Target, a RiboL-PSP-HEPN domain-containing protein from Nonlabens spongiae: MEIMNSSEFPNILNQSIYLTIYSTFENEFFKLCEWCQKAESLKIGPKDINGQGYIGQCRKYITNVLDVSLDSLNDEWTEIKKYQLIRNSIAHNNGIIKSPKNDILKFIESSNGISFDTEKSQVKMESIDFLKTLIDKLTNFLSETAERIIEEKMPAHNNV
Starting binder, a 72-residue minibinder: MTKEEIKKLTKEEKKEEKKRLMLEAIRKMNIGDLSPILAAMPAPGWVGDEEELEEGIAMLAEYLEEIEEEEE

Folding the sequences together gives this model.
């Protein structure tokens, strides 16, 4: 009964969990880059380069310093940036996205467990389903990125 | 894989096995698991000498056994 009459509590809890999941991803992405830095004995790390936020620094470090192409993951990267926009909205603007572009609206509408209140211009975390999707997508992106790096950097048998 | 089986591998086979196990560990991880995996890897270097290869293989195999036991 109280949960039905307190519809904002599940949304607030889910938003807090969202922020934690995303921060975990950011930290893991940074540590992947720092591990590569150690493996190659590089003096420059991801914090020493310019990028669009923490994950932008990490991506640029991989492509420009480690010279590992992530072009095969461009679609996934575009999706990660939509999760980042939602994270920033939650962290800094109470879930409000002013004048949202059509691509973020379509992303939210096609996703389970999240909705957009057009009257308030505000994301609502309707269920844990969006959190499960977030975990899966961030983990897969991080895994695929690490795979690209390992394939390019770790030697193995080469038949070519 | 046992330590005895690891020592029977050639150096090139050890490089391939370490890479295979690293990829397997990364594919099976959950969010938040990358740091423990990376902490188990020696540094510096992507490969290391033959003794470091044997140690890395053993550590990754042990990690993967622990994951499989928890899933069951």
């Amino acid at each position: 009964m109280e949960i039905m009459n307190s519809s904002e509590f599940p949304n607030i809890l889910n938003q807090s969990i969202y922020l934690t999941i995303y921060s975990t991803f950011e930290n893991e992405f940074f540590k992947l880059c720092e591990w590569c830095q150690k493996a190659e004995s590089l003096k420059i790390g991801p914090k020493d380069i310019n990028g669009q936020g923490y994950i932008g620094q990490c991506r640029k470090y991989i492509t420009n310093v480690l010279d590992v192409s992530l072009d095969s993951l461009n679609d996934e990267w575009t999706e990660i940036k939509k999760y980042q926009l939602i994270r920033n909205s939650i962290a800094h603007n109470n879930g409000i996205i002013k004048s949202p572009k059509n691509d973020i609206l379509k992303f939210i509408e096609s996703s389970n467990g999240i909705s957009f209140d057009t009257e308030k211009s505000q994301v609502k975390m309707e269920s844990i389903d969006f959190l499960k999707t977030l975990i899966d997508k961030l983990t897969n992106f991080l895994s695929e990125t690490a795979e690209r790096i390992i394939e390019e950097k770790m030697p193995a048998h080469n038949n070519v | 894989m046992t330590k005895e089986e690891i020592k029977k591998l050639t150096k090139e086979e050890k490089k391939e096995e370490k890479k295979r196990l690293m990829l397997e560990a990364i594919r099976k991880m959950n969010i938040g698991d990358l740091s423990p995996i990376l902490a188990a890897m020696p540094a510096p270097g992507w490969v290391g000498d033959e003794e470091e290869l044997e140690e890395g293989i053993a550590m990754l195999a042990e990690y993967l056994e622990e994951i499989e036991e928890e899933e069951e």
No experiment was run on these proteins: the structures and the binding outcomes described here are all computational predictions.

The first design carried K19L + I26F + L38D. For this variant, predicted affinity for the target fell far below that of the parent sequence. In the parent, K19 and I26 sat on binder helix 2, where K19 packed against target I150 and M154 and its side chain hydrogen-bonded to the M154 backbone, while I26 packed against S143, A146 and I150. L38, on binder helix 3, rested on target W35. The variant gave no reliable pose, so its new contacts could not be read. An acid facing the aromatic W35 may have contributed, but the three mutations were not separated.

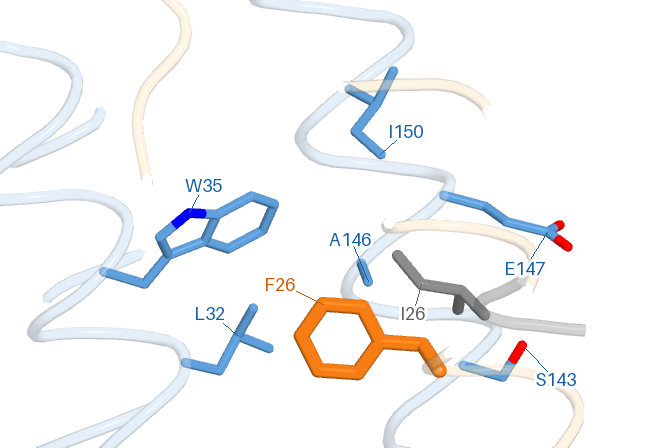
Close-up of I26F with target residues L32, W35, S143, A146, E147 and I150 (old side chain gray, new one orange, target blue). Only one of the repeated predictions is pictured each time, with dashes for its possible hydrogen bonds; the text counts only contacts that most of the models share.

The next design tested R27N + L34R against the same parent sequence. In predicted binding, the advantage went strongly to the parent. R27, on binder helix 2, had formed a salt bridge with target E147, and L34, at the start of helix 3, had packed on target E28 and L32 while its backbone hydrogen-bonded to E28. The model did not settle on a pose for the variant. Asparagine has no charge with which to keep the salt bridge, which probably hurt, although L34R changed at the same time.

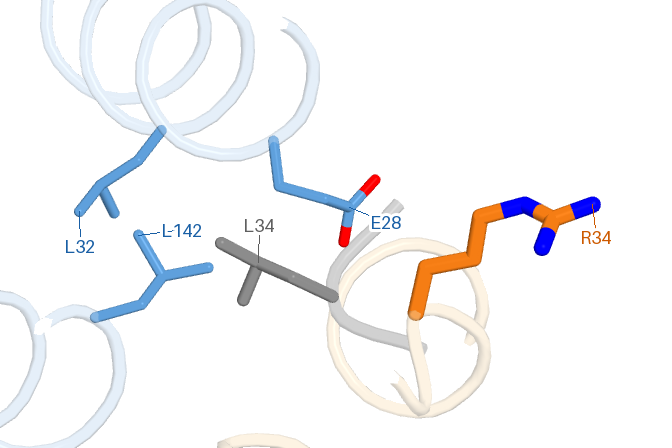
Close-up of L34R, laid onto the parent's pose, with target residues E28, L32 and L142.

I26M + I31L + L34V followed, and predicted binding deteriorated sharply versus the parent sequence. I31, in the loop after binder helix 2, had packed on target F25 and L138, with a backbone hydrogen bond to T139; I26 and L34 had the contacts already described. All three replacements were hydrophobic, and no dependable pose emerged, so the contacts do not explain the size of the loss.

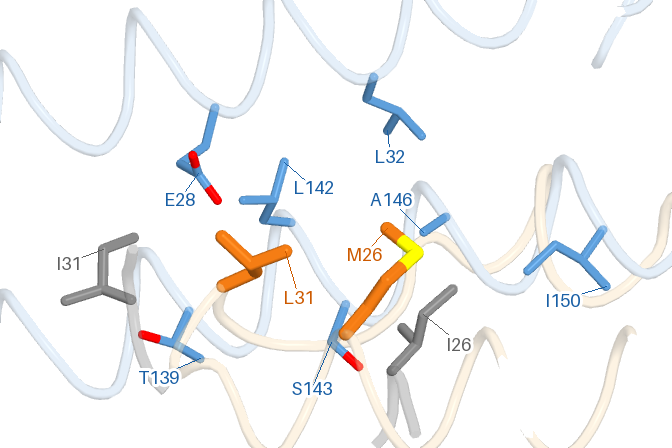
Close-up of I26M and I31L, laid onto the parent's pose, with target residues E28, L32, T139, L142, S143, A146 and I150.

With M22V + G32E + L34V in place, the binder was predicted to underperform the parent sequence by a wide margin. M22, on helix 2, had packed on target W35, I150 and M154. G32, in the loop, had made only slight contact with target T24 and E28. No trustworthy pose was available for the variant. Glutamate at position 32 would place a negative charge near the like-charged E28, a plausible but unisolated cause.

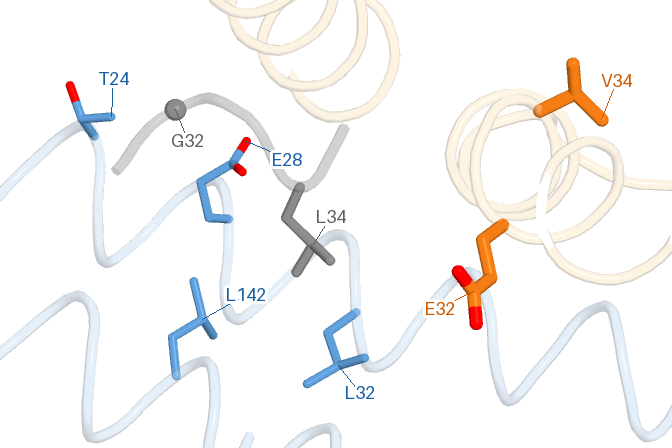
Close-up of L34V and G32E, laid onto the parent's pose, with target residues T24, E28, L32 and L142.

For the E16K + L34A variant, affinity for the target was predicted to fall far below that of the parent sequence. E16, on binder helix 2, had packed on target H157 and hydrogen-bonded through its side chain to that residue's backbone. L34 had covered E28 and L32. The replacement pose was too uncertain to interpret. Alanine offers much less hydrophobic surface than leucine, which may have weakened the L32 contact, but the charge reversal at position 16 was made alongside it.

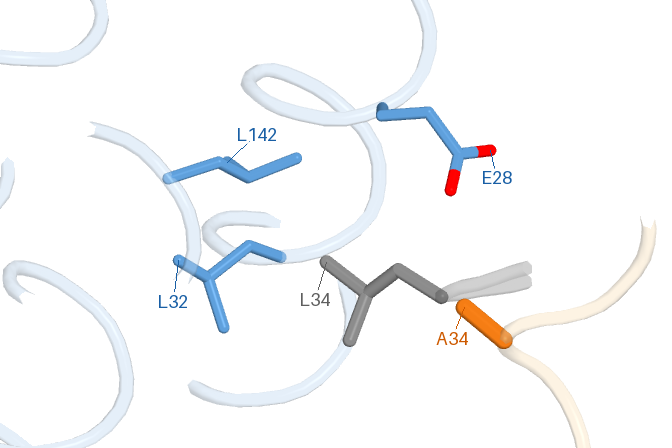
Close-up of L34A, laid onto the parent's pose, with target residues E28, L32 and L142.

E16R + M22I + W46M was compared with the parent sequence next, and the predicted binding advantage lay heavily with the parent. W46, in the binder loop after helix 3, had the broadest set of contacts in the interface: target W35, C36, A39, E40, I149, K153 and M154, plus a hydrogen bond to E40. The variant yielded no pose firm enough to compare. Methionine is smaller than tryptophan and lacks its aromatic ring, so lost coverage at position 46 is a reasonable suspect among the three mutations.

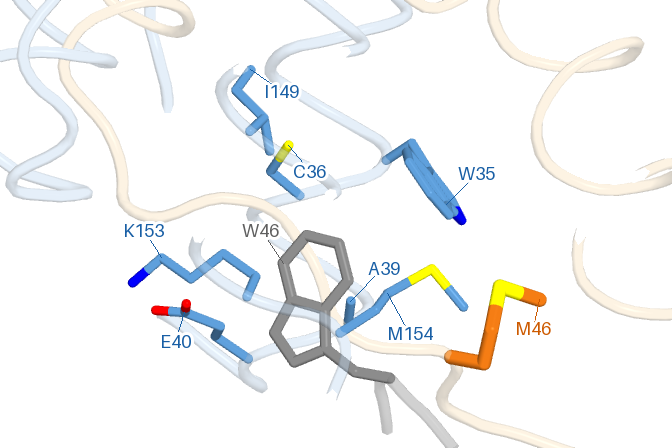
Close-up of W46M, laid onto the parent's pose, with target residues W35, C36, A39, E40, I149, K153 and M154.

In the next design, N30K + I31L, predicted binding improved over the parent sequence, and the double mutant became the new parent. Both residues lay in the loop between binder helices 2 and 3. K30 touched target T139 only lightly, as N30 had. L31 kept its contact with F25, gained T24, and gave up L138 and the backbone hydrogen bond to T139. The neighboring G32 gained a backbone hydrogen bond to target E28. This exchange may account for the gain, though the two mutations were never tested apart.

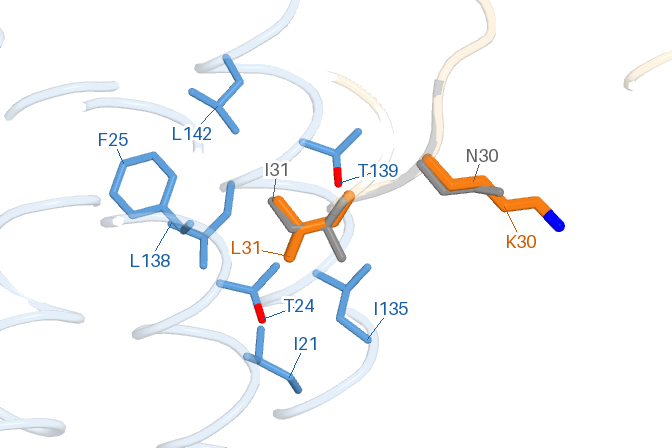
Close-up of I31L and N30K with target residues I21, T24, F25, I135, L138, T139 and L142.

E16R + I26V + M29A was built on this new parent. With these mutations in place, the binder was predicted to fall far short of the parent sequence. The pose shifted: R16 had no lasting target contact, V26 kept only S143, and A29 lost the packing of M29 on target L142 and S143, merely grazing E28. Contacts from K19, M22 and D33 also disappeared. Alanine's small side chain fits the loss at position 29, but the shift cannot be assigned to one mutation.

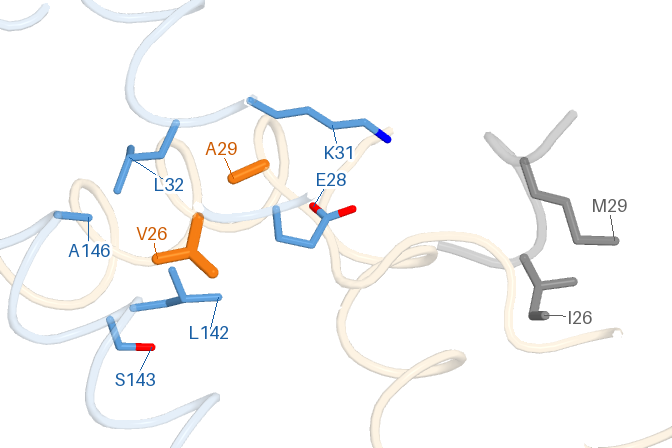
Close-up of I26V and M29A, with the parent binder laid onto the variant's pose and target residues E28, K31, L32, L142, S143 and A146.

For the I26Q + L31Q + L38Y variant, predicted affinity for the target dropped far below the parent's. The three parent side chains were hydrophobic, with I26 against S143, A146 and I150, L31 against T24 and F25, and L38 against L32 and W35 of the target. No pose could be read with confidence. Two polar glutamines in hydrophobic contacts probably carried a cost, with the share due to each mutation unknown.

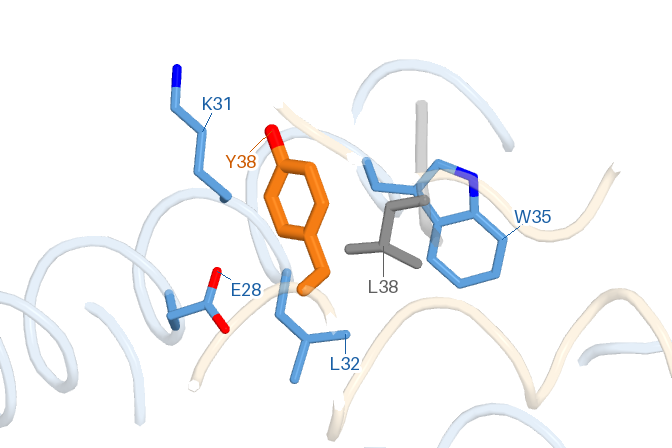
Close-up of L38Y, laid onto the parent's pose, with target residues E28, K31, L32 and W35.

L23K + M29A + A43P was then set against the parent sequence, and the predicted binding advantage was the parent's. L23, on binder helix 2, had packed on target E147 and I150; K23 formed a salt bridge with E151 instead. A29 again lost the contacts with L142 and S143, while P43, in the loop before W46, packed on target K38. The G32 and D33 backbone hydrogen bonds to E28 were lost, as was M22's contact with W35. The new salt bridge apparently did not compensate for these losses.

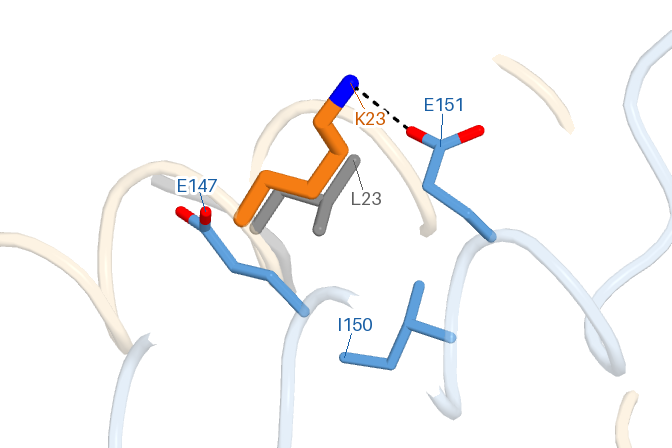
Close-up of L23K with target residues E147, I150 and E151.

A43P + E50D came next, and predicted binding held steady versus the parent sequence, which was retained. P43 touched target A39 as lightly as A43 had, and position 50, on binder helix 4, made no lasting target contact with either acid. With so little changed at the interface, a level result was unsurprising.

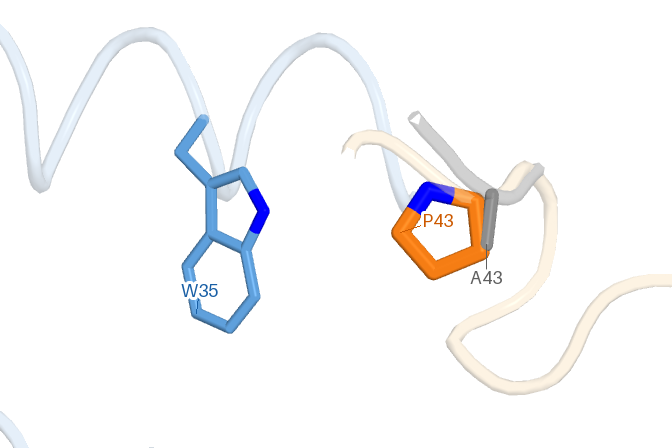
Close-up of A43P with target residue W35.

With R27Y + L38W in place, the binder was predicted to underperform the parent sequence. Y27 hydrogen-bonded to target E147 and packed on it and S143, but the salt bridge was gone. W38 retained L32 and W35 and added K31. Meanwhile, D33 and S35 lost their backbone hydrogen bonds to target E28. The larger aromatic side chains gained surface contact, yet this apparently did not repay the lost charge pairing and hydrogen bonds.

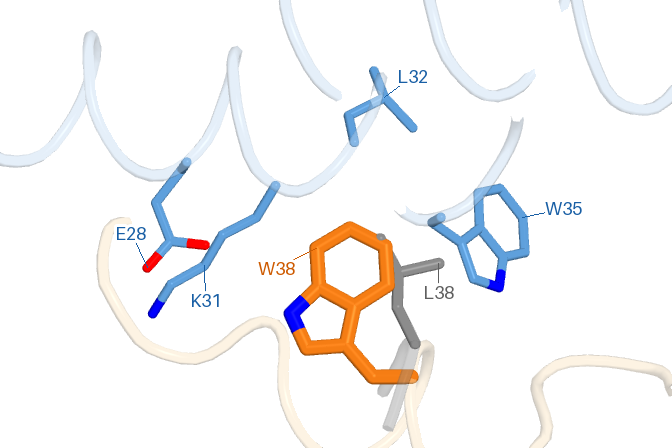
Close-up of L38W with target residues E28, K31, L32 and W35.

For the E12D + L31K + A43Q variant, affinity for the target was predicted to fall far below that of the parent sequence. E12, on helix 2, had packed on target H157, L31 on T24 and F25, and A43 had only brushed A39. The variant's pose was unreliable. A charged lysine is poorly suited to replace leucine beside F25, which may explain part of the loss, but the mutations were not isolated.

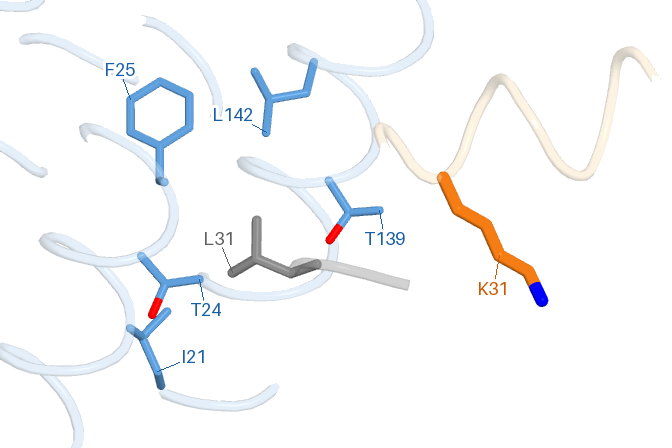
Close-up of L31K, laid onto the parent's pose, with target residues I21, T24, F25, T139 and L142.

K30N + L31V + L38M was weighed against the parent sequence, and the predicted binding advantage was the parent's by a large margin. V31 still packed on target T24 and F25 and formed a backbone hydrogen bond to T139; M38 still packed on L32 and W35. However, the G32 and D33 backbone hydrogen bonds to E28 were lost. That loss is consistent with weaker binding, but seems modest beside so large a predicted drop.

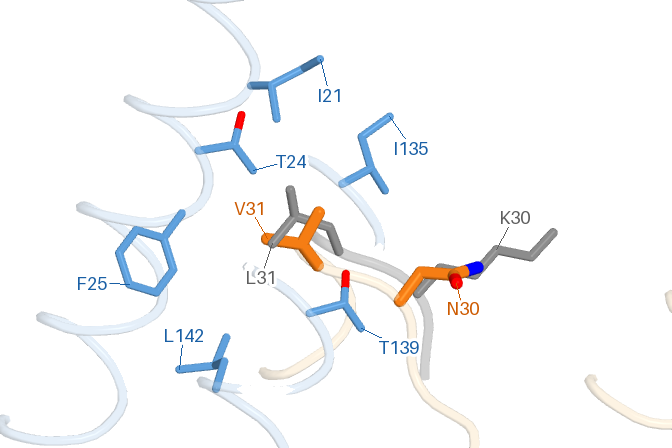
Close-up of L31V and K30N with target residues I21, T24, F25, I135, T139 and L142.

In the K18M + I26V + A43P design, predicted binding improved over the parent sequence, and all three mutations were carried forward. V26 kept its backbone hydrogen bond to target S143 and its packing on A146 and I150, and added E147. P43 packed on K38, whereas M18 touched M154 less than K18 had. R27 gained a second salt bridge, to E151, and L38 a backbone hydrogen bond to W35. The added charge pairing may have helped, but the gain belongs to the set.

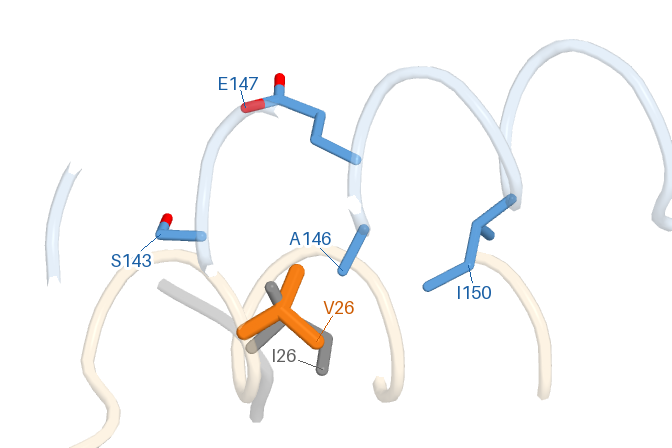
Close-up of I26V with target residues S143, A146, E147 and I150.

With E16R + M41V in place, the binder was predicted to underperform the updated parent sequence badly. M41, in the loop after helix 3, had packed on target W35 and formed a backbone hydrogen bond to it. E16 had packed on A156 and H157 and hydrogen-bonded to the H157 backbone. No credible pose was obtained. Valine is shorter than methionine and may have covered W35 less well, though this remains uncertain with two mutations present.

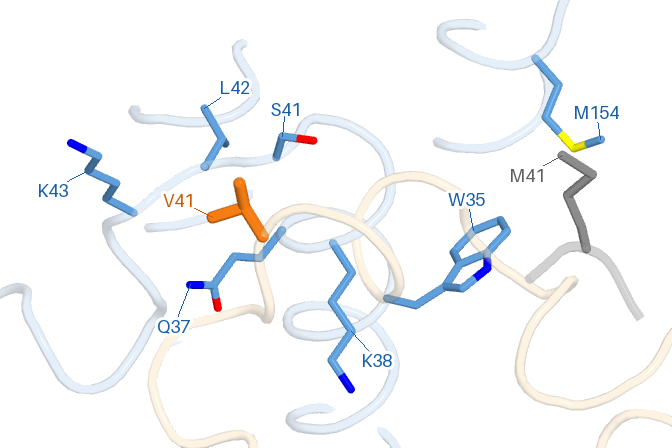
Close-up of M41V, laid onto the parent's pose, with target residues W35, Q37, K38, S41, L42, K43 and M154.

For the E16R + L23K + I37V variant, predicted affinity for the target fell far below that of the parent sequence. The binder adopted a different pose in which none of the three positions held a steady target contact. I37, on helix 3, had made none in the parent either, so the parent's contacts give no direct reason for the change of pose.

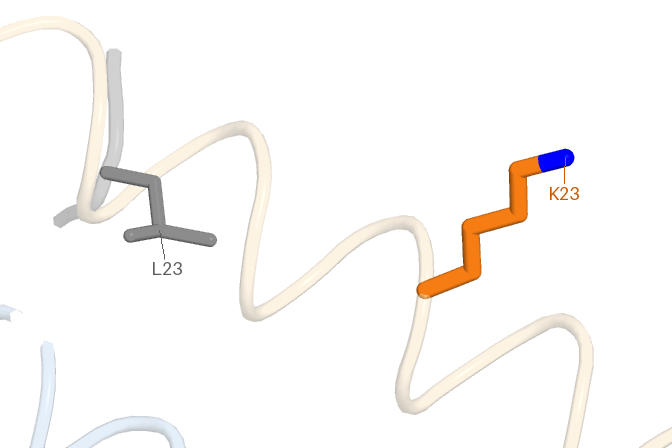
Close-up of L23K, with the parent binder laid onto the variant's pose and no target residue close enough to be drawn.

E16R + R27K was compared with the parent sequence, and the predicted binding advantage was again strongly the parent's. R27 had formed salt bridges with target E147 and E151. Lysine preserves the positive charge, so loss of charge at position 27 does not explain the result, and without a reliable pose the cause stayed open.

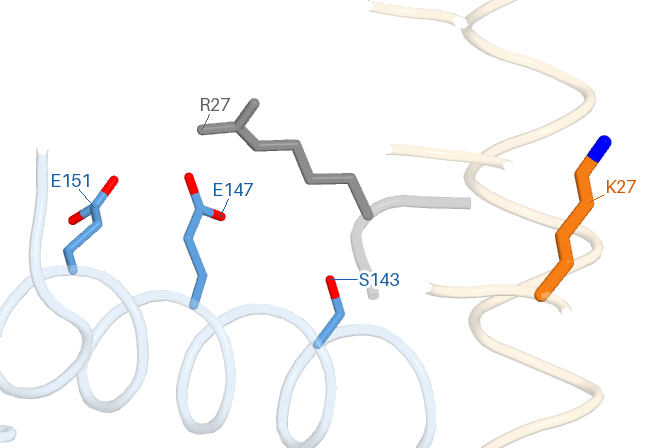
Close-up of R27K, laid onto the parent's pose, with target residues S143, E147 and E151.

In the E16R + L23K design, predicted binding was about level with the parent sequence, which was kept. R16 only grazed target residues A156 to N159. K23 packed on E147 and I150 and gained a salt bridge with E151, while R27 lost its own to that residue, so one charge pairing may have offset the other. The earlier triple mutant differed from this design only by I37V, which implicates that mutation in its large predicted loss, at least in this background.

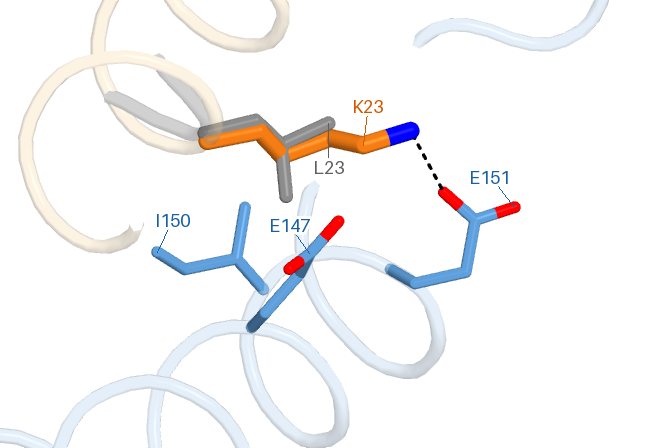
Close-up of L23K with target residues E147, I150 and E151.

The best design overall was therefore the parent with K18M, I26V, N30K, I31L and A43P, predicted to bind far better than the starting binder: MTKEEIKKLTKEEKKEEMKRLMLEAVRKMKLGDLSPILAAMPPPGWVGDEEELEEGIAMLAEYLEEIEEEEE

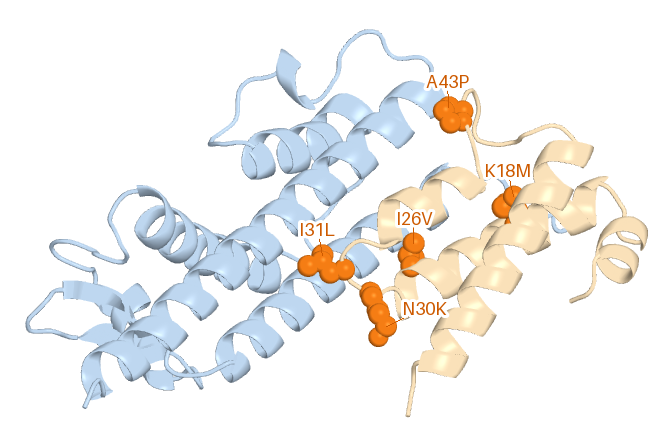
The whole final complex, with the target pale blue, the binder pale orange, and side chains that differ from the start shown as orange spheres.

Taken together, the predictions favored a binder with a hydrophobic core flanked by a few well-placed charges. Around target W35, they favored keeping W46, M41, M22 and L38. Every replacement tried there accompanied a predicted loss, including D, Y, W and M at position 38, but always with other mutations. At position 34, leucine against target L32 was likewise preferred: V, A and R all appeared in designs with large losses.

At position 31, leucine against target T24 and F25 was favored. Q, K and V all appeared in much weaker designs, while the gain from I31L came jointly with N30K. Backbone hydrogen bonds from G32, D33, L34 and S35 to target E28 also seemed worth preserving. At position 26, valine belonged to the best design but also to a poor one, so its value depended on its companions; F, M and Q appeared only in losing sets.

On the acidic side of the site, the predictions favored arginine at position 27, facing target E147 and E151; N, Y and K all accompanied losses. Position 23 was more permissive, since lysine could pair with E151, and E16R was tolerated alongside it. Proline at position 43 also appeared acceptable. The substitutions to avoid were polar or charged residues at positions 31 and 38, a shortened side chain at 29 or 34, and I37V, whose harm was apparent despite its lack of direct target contact.